# Minibinder swaps against a Bacteroides BACON family protein

The target is a Bacteroidetes-Associated Carbohydrate-binding Often N-terminal (BACON) family protein from Bacteroides.

Target sequence: MKKSYLLLSFMFLLSVFFSCNNGILGDAKDTIGLKTREVLFMSDKDSIELQTSKGNDWWLSSIKTSDSIIVNRIIANQILKGEWFYVEKTGRKSLFIRVEPNLTGLERKFTVEIQDGNYFNSIDITQKAKE

Starting binder sequence: FNAEYDNSQPIDFKKLSREEKKKYVEAAEKLVERLERSVKKSYQKERFAEKVKQNIANLENVAKQIKGPDEKELKKRIEKLIEKLKKVYEEILQ

Computed backbone of the complex, before any changes:
Amino acid sequence: MKKSYLLLSFMFLLSVFFSCNNGILGDAKDTIGLKTREVLFMSDKDSIELQTSKGNDWWLSSIKTSDSIIVNRIIANQILKGEWFYVEKTGRKSLFIRVEPNLTGLERKFTVEIQDGNYFNSIDITQKAKE
Amino acid sequence: FNAEYDNSQPIDFKKLSREEKKKYVEAAEKLVERLERSVKKSYQKERFAEKVKQNIANLENVAKQIKGPDEKELKKRIEKLIEKLKKVYEEILQ
Repeated sequence: MKKSYLLLSFMFLLSVFFSCNNGILGDAKDTIGLKTREVLFMSDKDSIELQTSKGNDWWLSSIKTSDSIIVNRIIANQILKGEWFYVEKTGRKSLFIRVEPNLTGLERKFTVEIQDGNYFNSIDITQKAKE
Repeated sequence: FNAEYDNSQPIDFKKLSREEKKKYVEAAEKLVERLERSVKKSYQKERFAEKVKQNIANLENVAKQIKGPDEKELKKRIEKLIEKLKKVYEEILQ
């Protein structure tokens, strides 16, 4: 029992260190500095606002689903959306993502791509099915 | 140009006001300038080339919607941007 507790504590500490993503945040080529790369939503309507640690006027580039790609068609536009998701650049370093309730009975996904010149970051969004 | 328009759909350029059309073209010009400055760095070349190609297709769709003689200047500005992006695309592939 005591040895198992110590092993679990040690593994938790290692997980925390590896979760820091030091390579990405310390990459001098990364002009955006997006810390969060994956978001898990449950089946209900939900939203999140994410921050970038740098900020050289990045923009929304595209959203990719399993079946399609939504491309930024108004080059300076701050919103990309589909039937069940809404993505907005809400500030120089802030990105807002909202999903509608998932009534499909299946897990569904999309990837948000943001761009600064020739450099790209992406966020993978997963929304669980009900229950 | 501001976030009032639904960017997830093809733009209906004819429904924009004169001022919105000007702002759209100005925003497009700023974006192309930023992409031109980025071409000499070799970061993610394949993804960058794909994005430039998407921007070309988007601007070609806008140019097709500009038909009136009173918008001839806006059309010329968009066509110039398309030409610039085609050169950026070629340079990336070198």

None of these binders has been made or assayed, so every structure and binding effect here is a prediction.

## R34K

In the starting design, the initial reference, Arg34 in binder helix 1 lies against the target's Trp59 and Asp57 and hydrogen-bonds to the Asp57 backbone. The swap to lysine is predicted to be tolerated, with little change, and the reference stays. Lys34 keeps the Trp59 contact and forms salt bridges with Asp57 and Asp116, so either long, positive side chain seems to suit this acidic patch.

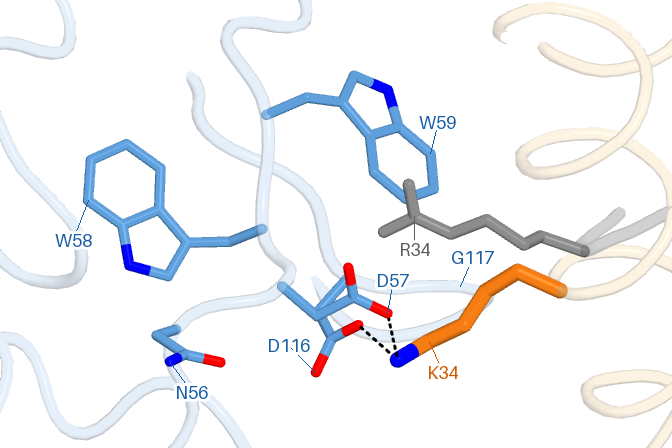
R34K near target Asp57, Trp59 and Asp116, with the old side chain in gray, the new one in orange and target residues in blue. Throughout, dashed lines are the polar contacts of just the one model drawn; the description keeps to bonds found in a majority of the models.

## R47D

Arg47, in binder helix 2, pairs with the target's Glu113 and rests on Phe120. Aspartate here is predicted to be severely damaging. The candidate has no reliable docked position, probably because a short, negative side chain both repels Glu113 and leaves Phe120 less covered.

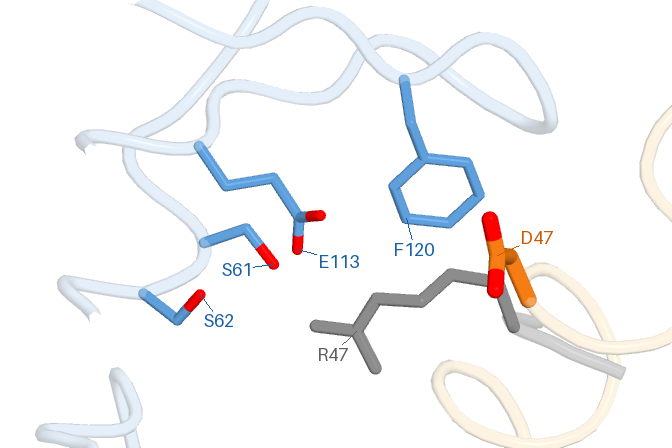
R47D with target Ser61, Ser62, Glu113 and Phe120.

## Q9K, P10L and K51M

The binder's loop residues Gln9 and Pro10 only graze target Arg73, while Lys51 in helix 2 hydrogen-bonds to Ser61 and contacts Phe120. This candidate comes out far behind in the prediction. No dependable complex emerges, and the loss cannot be assigned to any one swap.

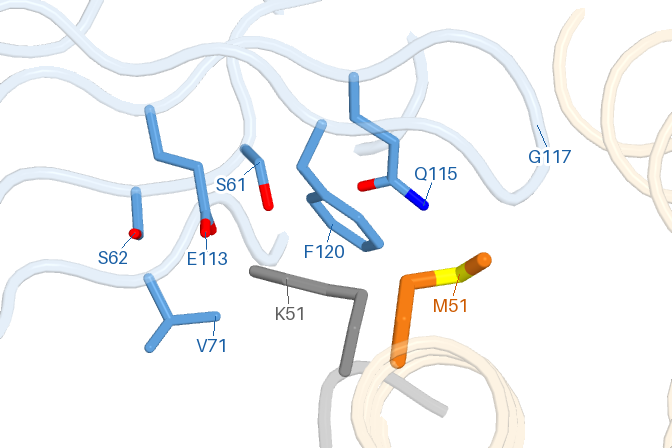
K51M among target Ser61, Ser62, Glu113 and Phe120.

## L35Q

Leu35, in binder helix 1, sits against the target's Trp59. Replacing it with glutamine is expected to hurt. Gln35 loses that contact and merely brushes Gln115, which suggests that a polar amide is a poor substitute for a hydrocarbon side chain beside the tryptophan ring.

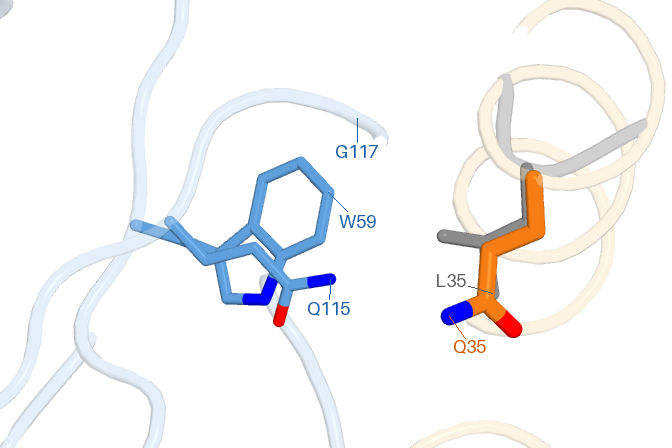
L35Q beside target Trp59, Gln115 and Gly117.

## P10F, K41R and K51R

In the binder, Pro10 skims target Arg73, the loop backbone at Lys41 hydrogen-bonds to Asn118, and Lys51 engages Ser61 and Phe120. The combination is predicted to be damaging. The binder shifts on the target, with Phe10 still hardly touching Arg73 and Arg41 making no lasting contact. Arg51 bonds to Ser61, Ser62 and Glu113 but leaves Phe120, so its added polar contacts apparently cannot offset what the candidate loses.

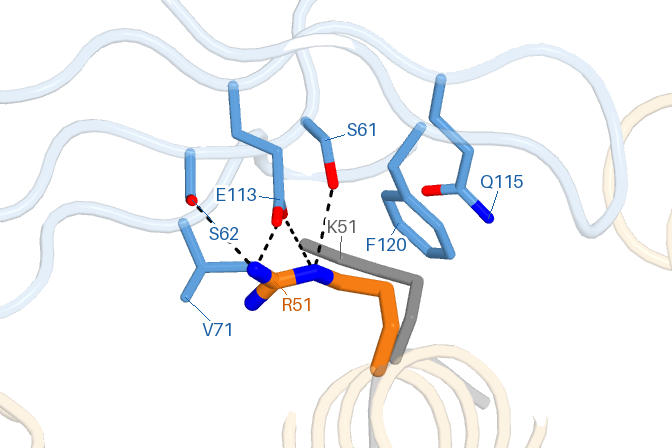
K51R with target Ser61, Ser62, Glu113 and Phe120.

## N7E, L31P, Y43S and F48K

These swaps span the binder's interface: Asn7 touches target Leu80, Leu31 lies on Trp59 and Ile75, Tyr43 meets Lys29, and Phe48 covers Asn118. Together they are expected to hurt badly, and no credible binding arrangement remains. Proline could disrupt helix 1, and losing the aromatic rings could weaken packing, but these effects are not separated.

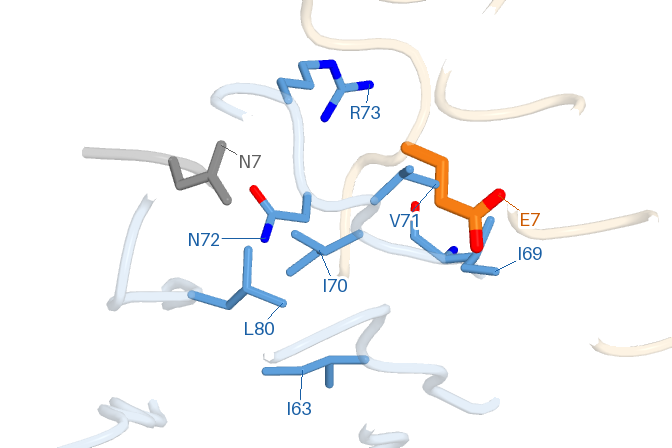
N7E, overlaid on the earlier design's pose, near target Ile70, Asn72, Arg73 and Leu80.

## D6W

Asp6, in the binder's N-terminal loop, makes only glancing contact with target Lys81. With tryptophan in its place, the candidate falls far behind in the prediction and has no well-defined position on the target. So faint a contact does not explain the loss, though the bulky ring may disturb the loop's shape.

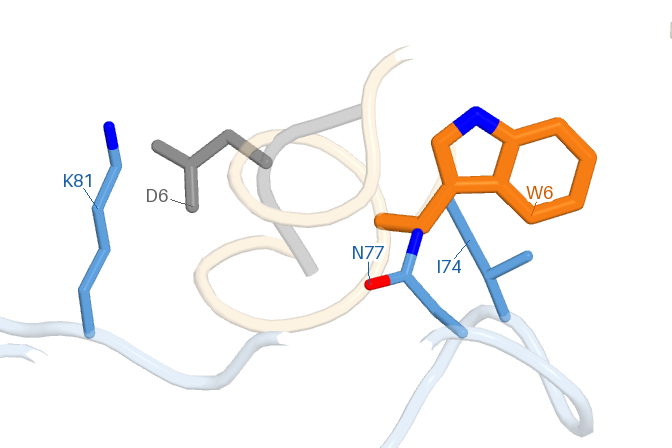
D6W, overlaid on the earlier design's pose, near target Ile74, Asn77 and Lys81.

## L59K

The binder's Leu59, in helix 2, has no persistent contact with the target. The swap to lysine is predicted to be highly damaging, leaving the docking uncertain. One possibility is that the leucine supports the binder's own hydrophobic packing, where a charge would be costly.

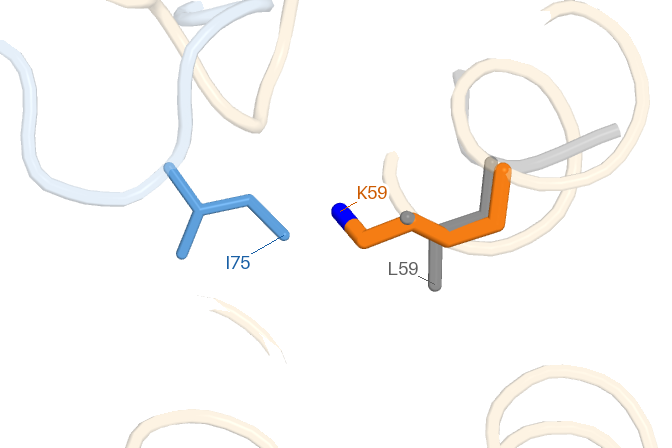
L59K, overlaid on the earlier design's pose, with target Ile75.

## L31M

Leu31, in binder helix 1, contacts the target's Trp59 and Ile75. Methionine is predicted to be advantageous, and this candidate becomes the reference. Met31 stays on Ile75 but no longer packs against Trp59, so the contacts alone do not account for the gain. Its flexible, unbranched side chain may fit this hydrophobic surface more easily.

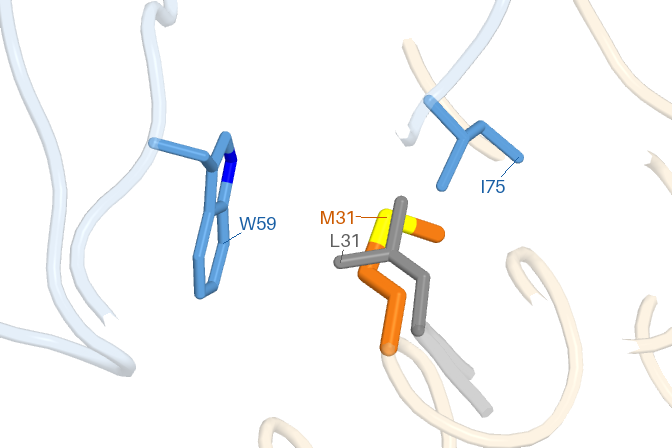
L31M beside target Trp59 and Ile75.

## E4D, Q9E, I11V and L35S

In the new reference, binder Glu4 grazes target Lys81, the Gln9 backbone hydrogen-bonds to Arg73, Ile11 has no regular partner, and Leu35 lies on Trp59 and Gly117. The candidate comes out behind in the prediction. Val11 reaches Ile74, but Glu9 only skims Arg73, and Asp4 and Ser35 make no lasting contact. The lost packing at position 35 echoes L35Q, although the other swaps may share the cost.

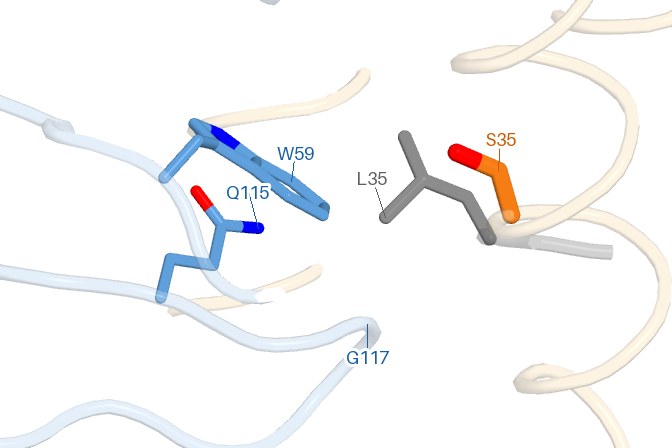
L35S near target Trp59, Gln115 and Gly117.

## E4D, S38T and Y43Q

Binder Glu4 lightly touches target Lys81. Ser38, in helix 1, sits against Gly117 and Asn118 and hydrogen-bonds to the latter through its backbone, while Tyr43 in the following loop also rests on Asn118. Changing all three is expected to hurt greatly. No trustworthy complex is obtained, and the responsible swap cannot be singled out.

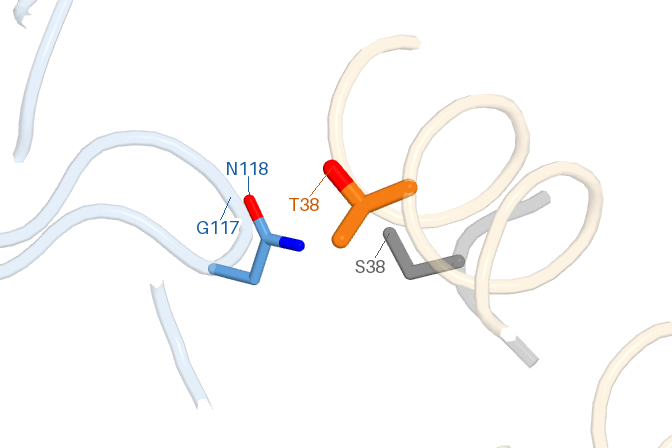
S38T beside target Gly117 and Asn118.

## E4D

This candidate only shortens binder Glu4, which barely reaches target Lys81. The swap is predicted to be damaging, even though Asp4 forms a salt bridge with Lys81. The contacts offer no explanation, but the result suggests that E4D contributes to the losses in the two preceding candidates.

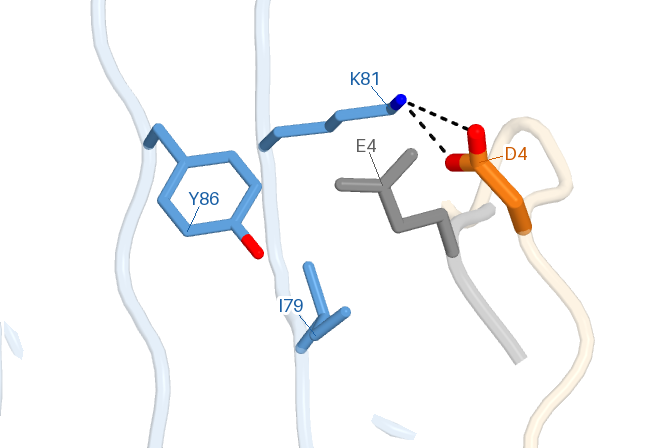
E4D with target Ile79, Lys81 and Tyr86.

## R34H, Y43P and Q44N

In the reference, binder Arg34 lies on target Trp59 and pairs with Asp116, Tyr43 contacts Asn118, and Gln44 rests on Phe120 and hydrogen-bonds to its backbone. These swaps put the candidate behind in the prediction. His34 keeps Trp59 but trades the salt bridge for a hydrogen bond, Pro43 only brushes target residues 26 to 28, and Asn44 loses Phe120, perhaps for lack of reach. A new salt bridge from binder Lys51 to Glu113 apparently does not compensate.

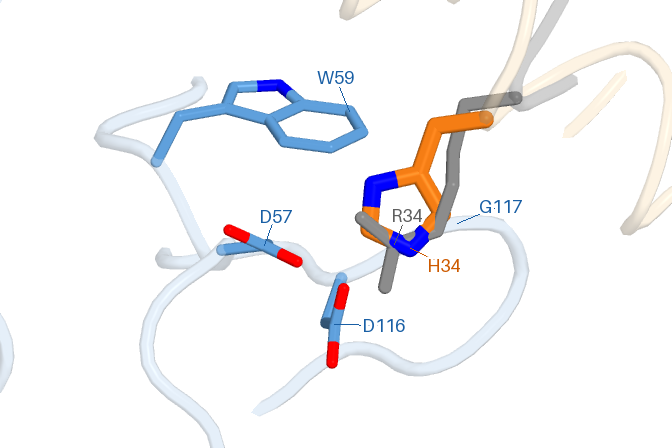
R34H among target Asp57, Trp59, Asp116 and Gly117.

## R34K, K41E, F48M and K51A

Binder Arg34 engages target Trp59 and Asp116, Lys41 grazes Asn118, Phe48 lies against Asn118, and Lys51 bonds to Ser61 while touching Phe120. The candidate comes out far ahead in the prediction and becomes the reference, carrying all four swaps forward.

Lys34 keeps the arginine's partners, and the Glu41 backbone hydrogen-bonds to Asn118. Met48 spans Asn118 and Phe120, while Ala51 retains Phe120 and gives up Ser61. Elsewhere in the binder, Ser38 gains a hydrogen bond to the Asn118 backbone but leaves Gly117, and Met31 takes over from Leu35 on Trp59.

A closer fit around Asn118 and Phe120 may explain the gain, though no single swap can be credited. R34K alone changes little in the starting design, which points toward the other swaps or the combination. The Ser61 hydrogen bonds appear dispensable in this setting.

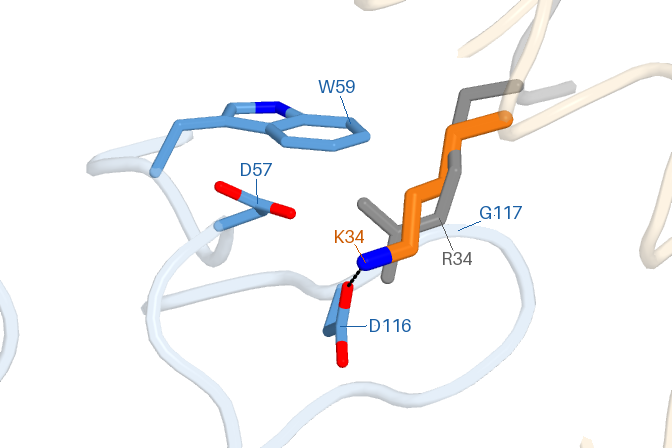
R34K with target Asp57, Trp59, Asp116 and Gly117.

## Y5L, S38H and Q44W

Binder Tyr5 touches target Ile74, Ser38 is hydrogen-bonded to Asn118 through both side chain and backbone, and Gln44 packs and hydrogen-bonds at Phe120. This set is predicted to be strongly damaging. All three new residues keep those partners, but His38 and Trp44 lose the hydrogen bonds to the target's backbone. The binder gains contacts with Ile75, Asn77 and Gln78, so the lost bonds or the added bulk may outweigh these additions.

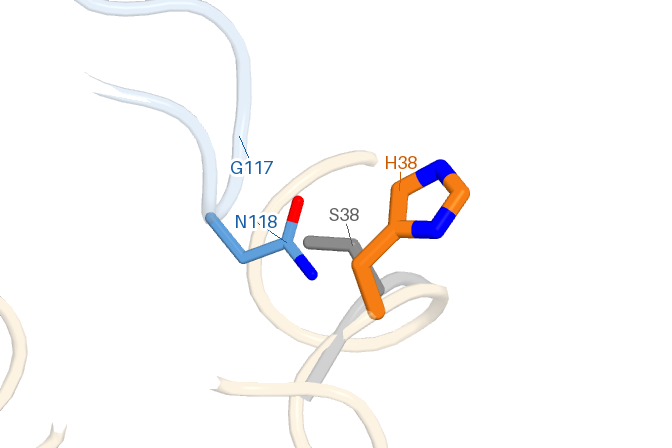
S38H beside target Gly117 and Asn118.

## L16F, S38T and E90A

Binder Leu16, in a loop, and Glu90, in helix 3, have no steady partners on the target, while Ser38 is hydrogen-bonded to Asn118. The swaps are expected to help, and all three enter the reference. Phe16 reaches target Ile74, binder Ile11 gains contact with Arg73, and Ala90 stays out of the interface. Thr38 preserves the serine's hydrogen bonds, so threonine can evidently fit here despite its presence in an earlier losing candidate. Added hydrophobic cover on Ile74 is a plausible source of the gain, but it is not tested alone.

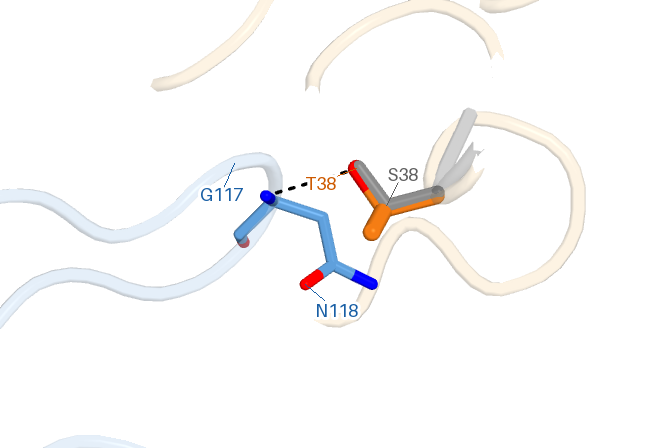
S38T with target Gly117 and Asn118.

## The final design

The last candidate is the best overall, far ahead of the start in the prediction and with a confidently modelled interface. It carries L16F, L31M, R34K, S38T, K41E, F48M, K51A and E90A.

Final binder sequence: FNAEYDNSQPIDFKKFSREEKKKYVEAAEKMVEKLERTVKESYQKERMAEAVKQNIANLENVAKQIKGPDEKELKKRIEKLIEKLKKVYAEILQ

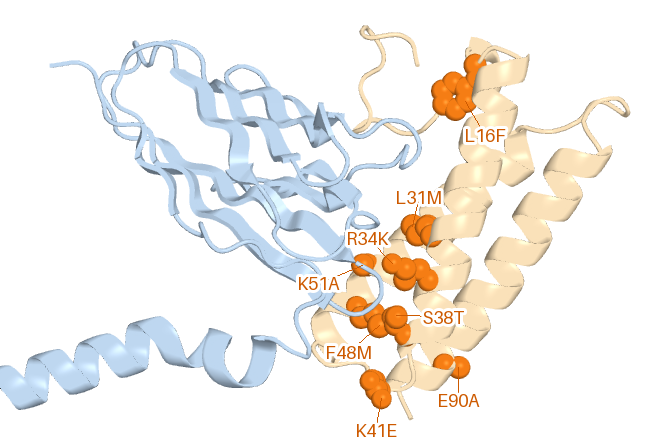
The final complex, with the target in pale blue, the binder in pale orange and side chains that differ from the start as orange spheres.

## What this target wants from a binder

The predictions favor hydrophobic cover on the target's Ile74, Ile75 and Trp59. In the final binder, Phe1, Ile11, Phe16 and Tyr24 gather on Ile74, while Met31 spans Ile75 and Trp59. Asn7 hydrogen-bonds to the same target loop, and Asn58 to its Arg73. Binder position 35 does better with leucine than with the polar residues tried.

Along the target's stretch from Glu113 to Phe120, the predictions favor positive side chains opposite the acids: lysine or arginine at binder position 34 for Asp116 and nearby Asp57, and arginine at 47 for Glu113. Position 38 suits a small hydroxyl residue that can bond to the Asn118 backbone, and glutamine at 44 does the same job at Phe120. Met48 and Ala51 complete the packing on Phe120, though they and Glu41 are supported only as part of a group.

The predictions argue against a negative charge at binder position 47, tryptophan at 6, lysine at 59 and aspartate at 4. With less certainty, they also disfavor proline in helix 1, bulky rings at 38 and 44, and replacing Tyr43. Positions with little target contact can still be costly to change, and a new salt bridge does not by itself mean better predicted binding.